# Fitting a minibinder to a VapC toxin

A tryptophan, the only one in the target, sits on a helix with two aspartates close by. It marks our site on a type II toxin-antitoxin system VapC family toxin from Propionibacterium freudenreichii. All structures and binding effects described here are computed, and none has been measured.

Target: MSRDKLRVAADACCFLSIITGKDDAQTCVSLLDGAWDGSFQLVESPAILVEVLPRHPCDGGSGKRQTILAMLESKHIEYVDLTNMTARLAADLSTHYSHIHGMDAVHLATAIKGGADFFVTQNIHDFPMGERVQGVEIVTPETAVERLYGEPELPFD

Starting binder, 94 residues: MSRELRFLRRIFEEIEEDRDVDLEEVFDEFAEILLDEAEERGYSEEEREELYEELRDFFEEVLDDYEGRDEEDLIRAQRWIAAALYIAIRRLLR

Computed backbone of the complex, before any changes:
Amino acid sequence: MSRDKLRVAADACCFLSIITGKDDAQTCVSLLDGAWDGSFQLVESPAILVEVLPRHPCDGGSGKRQTILAMLESKHIEYVDLTNMTARLAADLSTHYSHIHGMDAVHLATAIKGGADFFVTQNIHDFPMGERVQGVEIVTPETAVERLYGEPELPFD
Amino acid sequence: MSRELRFLRRIFEEIEEDRDVDLEEVFDEFAEILLDEAEERGYSEEEREELYEELRDFFEEVLDDYEGRDEEDLIRAQRWIAAALYIAIRRLLR
Repeated sequence: MSRDKLRVAADACCFLSIITGKDDAQTCVSLLDGAWDGSFQLVESPAILVEVLPRHPCDGGSGKRQTILAMLESKHIEYVDLTNMTARLAADLSTHYSHIHGMDAVHLATAIKGGADFFVTQNIHDFPMGERVQGVEIVTPETAVERLYGEPELPFD
Repeated sequence: MSRELRFLRRIFEEIEEDRDVDLEEVFDEFAEILLDEAEERGYSEEEREELYEELRDFFEEVLDDYEGRDEEDLIRAQRWIAAALYIAIRRLLR
């Protein structure tokens, strides 16, 4: 059994970047691919399903929904239940960090309870980027790729 | 890095540089990757034909979901459609 396998919690924005085709979609796909290859373990709150799945039913547009579910239902994602203990931790985090609340707090609390080494987010304004919160280092997707895949000495192929 | 991920990265680079990509050509390459991998895993010719048709049907569904409005919407849609094909291949081969 390897305790060397890093554990990574990704904020919902990382999945939304893929789904909406944003500039950083490639970086976020690299994180997903690494988890699927077993290079590291993704740890998530099931709340990301609520945030990421479309709010409105798609007319015969099940392809997008099926794709999102295929992405999120991978056995390579470990889902950490939102228990009373996790919710209490989220509330405590909001007390200590004035810009972290609501779902942001839930995702960080989930990362902590799931034993994540990194919490990956694009929300650089609300999270204490680069700090370690109860053992979890808060990083951007770009930094996460650098840590997980080593120095990016070449441009993306 | 998987063959499909390397191809996806090239497509993302092409979209960035040219602001457009031929999505049918993208589908064709992903389909070739899918069928090559299926053959290596021992899928029969009939099973590979079923995989191709499933990927084709999926591609057409994803295209139908898109309602292009302007150039930036097209760029984002192309990234999503390419990523969706990549995700579909990983699902179909599991």

Binder helix 1 lies along target A25, Q26, V29 and D33, while helix 3 meets the stretch from G61 to T67. Helix 4 runs from the target's G21 loop to that tryptophan, W36, and its neighbors D33 and D37. Each mutant is made from, and compared with, the best design so far.

## 1. R94M

The binder's last residue, R94, grazes target K75. With methionine there, predicted binding is essentially unchanged, and arginine stays. M94 only brushes target S74 and H76, probably too lightly to bury much surface.

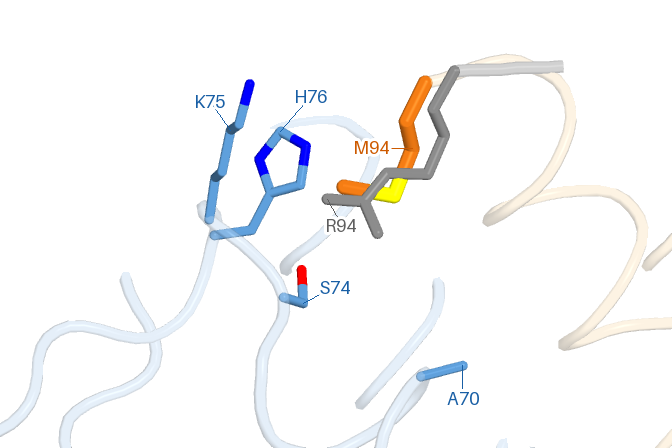
R94M, with the old side chain gray, the new one orange, and target A70, S74, K75 and H76 blue. The close-ups each come from a single predicted structure, whose polar contacts are dashed; a bond that most other predictions lack is treated as absent in the text.

## 2. R90E

On binder helix 4, R90 forms salt bridges with target D33 and D37 and leans on W36. The mutant is a far poorer predicted binder and is dropped. It cannot be placed reliably on the target, plausibly because the aspartates repel glutamate.

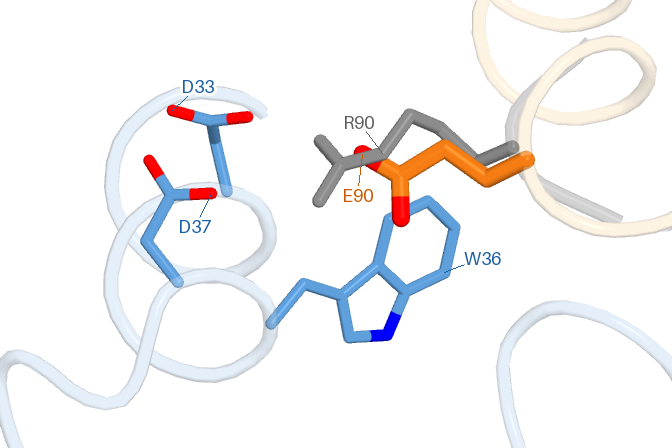
R90E laid onto the earlier design's pose, beside target D33, W36 and D37.

## 3. R94E

The terminal arginine, lightly touching target K75, now becomes glutamate. The predicted effect is positive, and the change is kept. E94 skims target S74 and H76, and among other shifts binder S2 gains a hydrogen bond to target D33. Since methionine made no difference, a negative charge near K75 may be what helps.

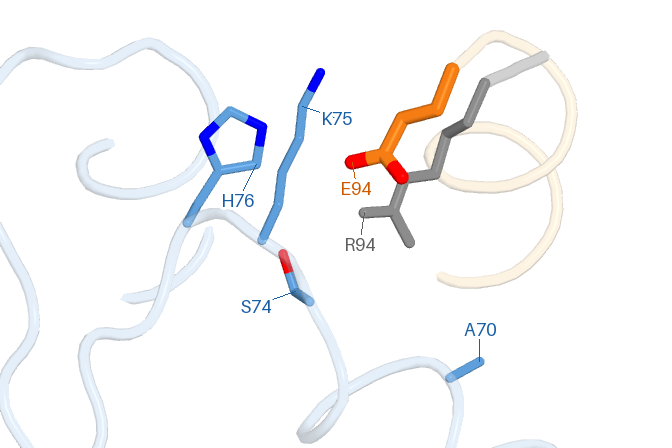
R94E near target A70, S74, K75 and H76.

## 4. F58V and W80F

F58 on binder helix 3 touches target T67, and W80 on helix 4 rests against I18, I19, K64 and T67. This mutant scores above the best design so far, so both changes carry forward. V58 makes no lasting target contact, F80 retains all but I18, and binder A84 now meets T67. Smaller side chains may let helix 4 settle closer, though neither change can be credited alone.

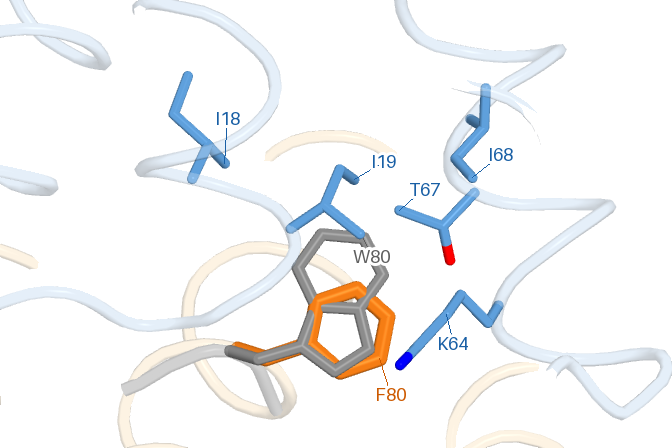
W80F among target I18, I19, K64, T67 and I68.

## 5. R9Q

R9, on binder helix 1, lies against target Q26. Glutamine is computed to be neutral and is not adopted. It meets Q26 too, suggesting that this contact needs no charge.

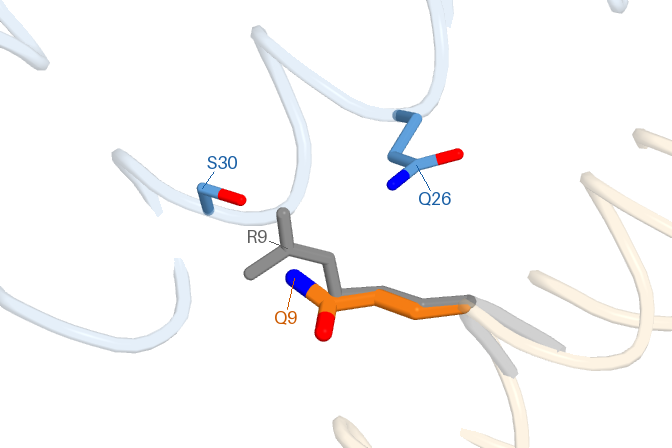
R9Q beside target Q26 and S30.

## 6. R90Y

Tyrosine replaces the binder arginine that spans target D33, W36 and D37. The change is computed to be unfavorable, and R90 stays. Y90 still touches W36, but the salt bridges are gone, and a stiff, bulky ring may fit too awkwardly to compensate.

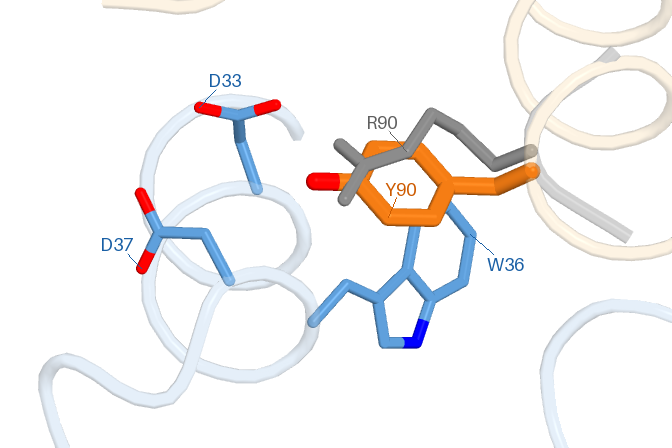
R90Y with target D33, W36 and D37.

## 7. L5F

Early in binder helix 1, L5 contacts target D33. The mutant is a better predicted binder and becomes the best design so far. F5 reaches across target V29, S30 and D33, and the backbone of binder S2 gains a hydrogen bond to D33. The broader ring probably covers this helix face more fully.

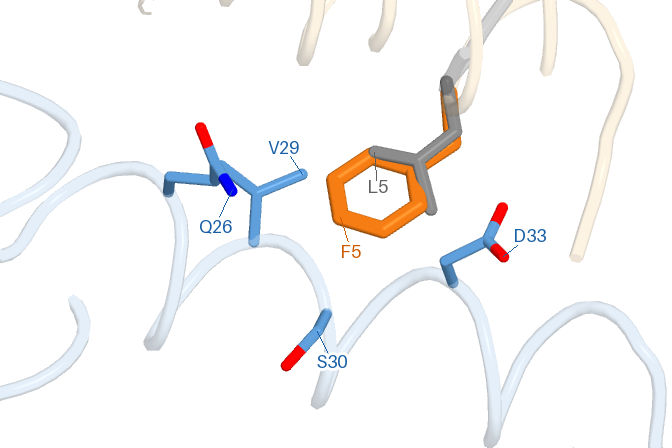
L5F alongside target Q26, V29, S30 and D33.

## 8. A84K

The methyl group of A84, on binder helix 4, sits against target T67. The predicted effect of lysine is strongly negative, so alanine remains. K84 hydrogen-bonds to T67 and the target's G63 backbone, but binder V62 loses G63, and D65 loses its bonds to the G63 and K64 backbone. The long side chain seems to displace helix 3.

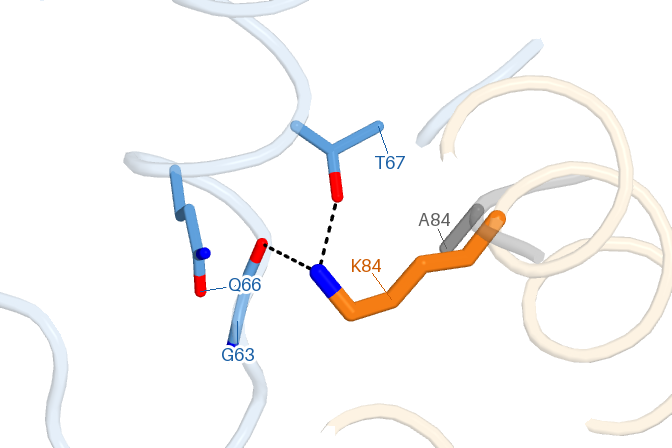
A84K facing target G63, Q66 and T67.

## 9. S2A and I87A

Near the binder's N-terminus, S2 hydrogen-bonds to target D33, while I87 on helix 4 nestles among L32, W36, A70 and M71. The pair scores far below the best design so far and is discarded. A2 lets go of the target, A87 keeps only W36 and M71, and binder R91 loses its hydrogen bond to the A70 backbone. Lost polar contacts, an underfilled hydrophobic patch, or both could be responsible.

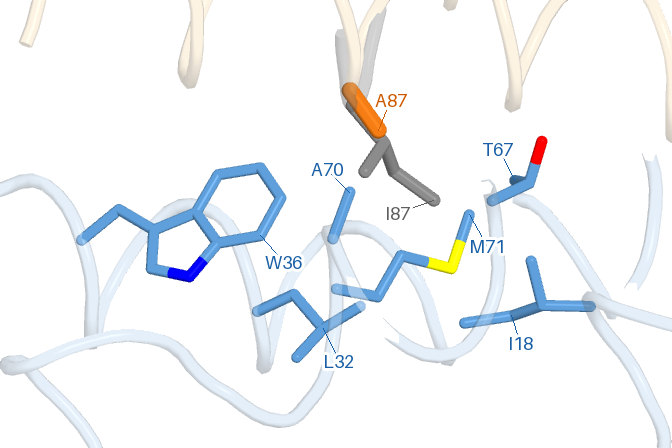
I87A amid target I18, L32, W36, T67, A70 and M71.

## 10. E46R and R90M

E46 on binder helix 3 has no regular target partner, whereas R90 engages D33, W36 and D37. Together the changes leave predicted binding about level, and neither is kept. R46 stays out of the interface, and M90 retains W36 without the salt bridges. Binder S2 and E4 now reach W36, while I87 loses it. Flexible methionine may suit this spot better than tyrosine, or E46R may offset a loss.

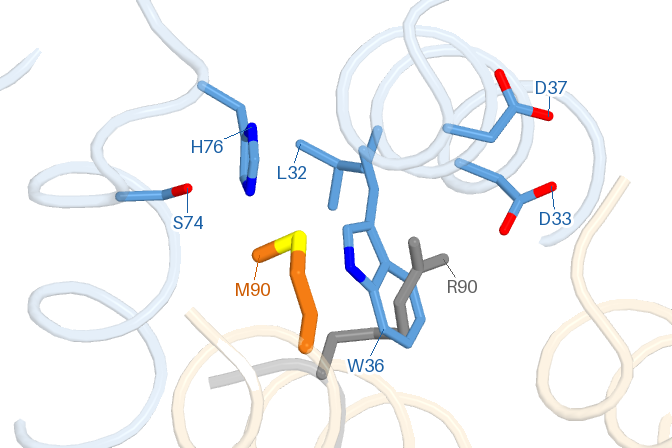
R90M near target residues including D33, W36 and D37.

## 11. R79H and Y86S

On binder helix 4, R79 contacts target G21 and K22 and forms a salt bridge with D23. Y86, further along, covers target V29, D33 and W36 and hydrogen-bonds to D33. The result is a poorer predicted binder, which is set aside. H79 shifts to target T20 and G21, and S86 falls out of contact. Losing either the salt bridge or the tyrosine's contacts could explain the drop.

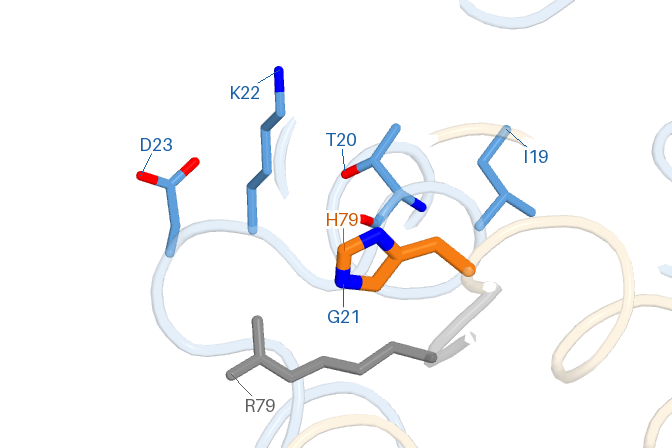
R79H beside target I19 through D23.

## 12. E61D and F80A

E61 on binder helix 3 grazes target S62, G63 and Q66, and F80 rests on I19, K64 and T67. The mutant scores about even with the best design so far, which stands. D61 remains peripheral, and A80 only skims target I18 through G21. New contacts may compensate: binder D65 settles against G63 and K64, and binder Y66 hydrogen-bonds to the I19 backbone.

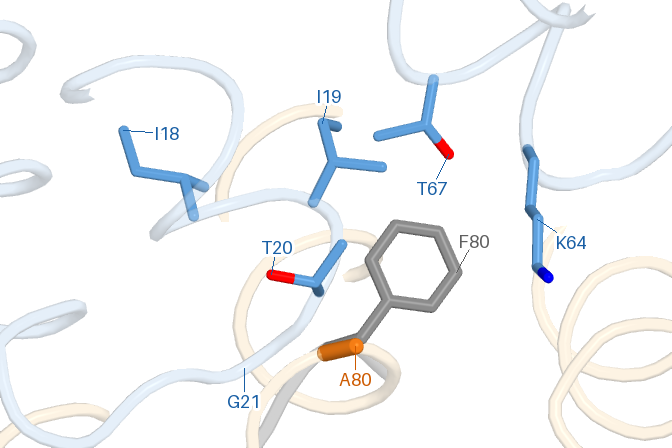
F80A with target I18 through G21, K64 and T67.

## 13. E61D

Now binder E61, at the fringe of target S62, G63 and Q66, is shortened alone. The predicted effect is negligible, and glutamate stays. D61 just brushes G63. This suggests that F80A was also roughly neutral in the previous mutant.

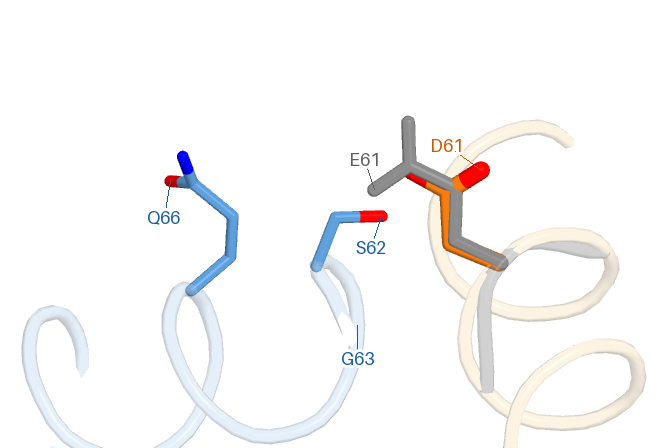
E61D near target S62, G63 and Q66.

## 14. I87L

Binder I87, touching target L32, W36, A70 and M71, is swapped for its isomer. Leucine is computed to be unfavorable and is not kept. Like alanine, it holds only W36 and M71, and binder R91 again loses its bond to A70. Shape evidently matters here as well as hydrophobicity.

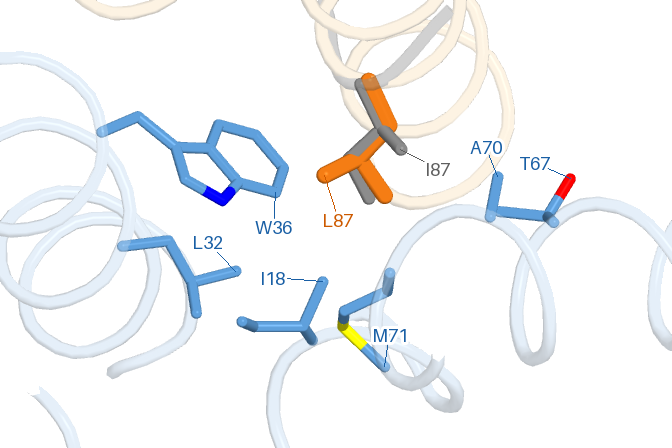
I87L among target I18, L32, W36, T67, A70 and M71.

## 15. R9Q and D73E

Binder R9 touches target Q26, while D73 on helix 4 makes no persistent target contact. Predicted binding hardly moves, and neither change is adopted. Q9 preserves the Q26 contact and binder E73 stays clear of the target, which probably explains the tie.

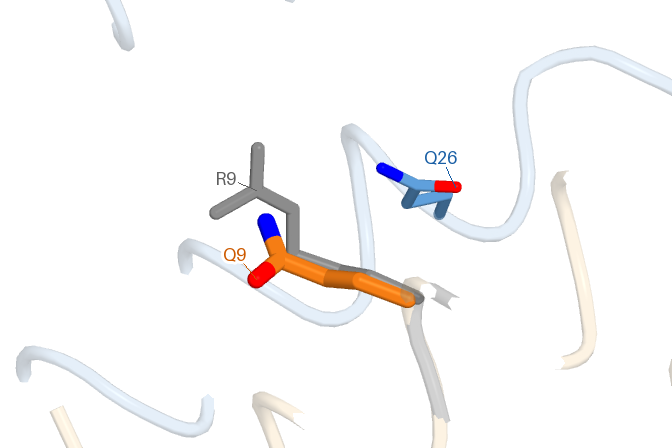
R9Q against target Q26.

## What the target wants

The best design overall carries L5F, F58V, W80F and R94E. It is a far better predicted binder than the start, with a confidently modelled interface.

Final binder: MSREFRFLRRIFEEIEEDRDVDLEEVFDEFAEILLDEAEERGYSEEEREELYEELRDVFEEVLDDYEGRDEEDLIRAQRFIAAALYIAIRRLLE

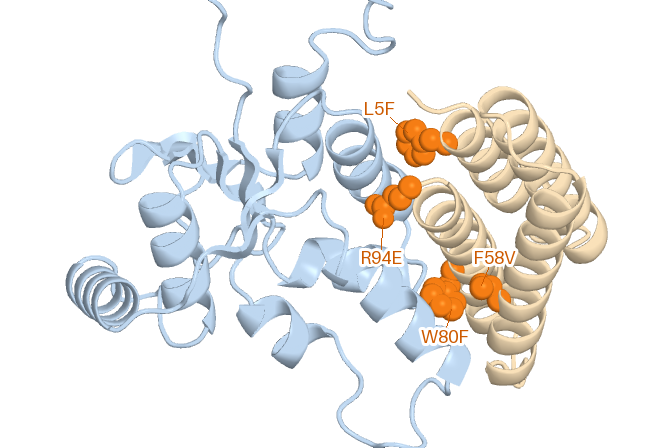
The final complex, with the target pale blue, the binder pale orange and side chains that differ from the start as orange spheres.

The predictions favor a binder whose helix 4 carries much of the interface. That means isoleucine at 87 for target L32, W36, A70 and M71, a small residue at 84 against T67, and arginine at 90 facing D33 and D37, though methionine is tolerated alongside E46R. Binder R79 and Y86, changed only together, are best retained.

At the edges, the predictions favor phenylalanine at binder position 5 over target V29 to D33, glutamate at 94 near K75, and possibly serine at 2 for D33. Valine at 58 with phenylalanine at 80 is preferred to the bulkier original pair, although 80 seems not to need a ring. Binder positions 9, 61 and 73 tolerate the modest changes tried. The predictions argue against glutamate or tyrosine at 90, lysine at 84, and even leucine at 87.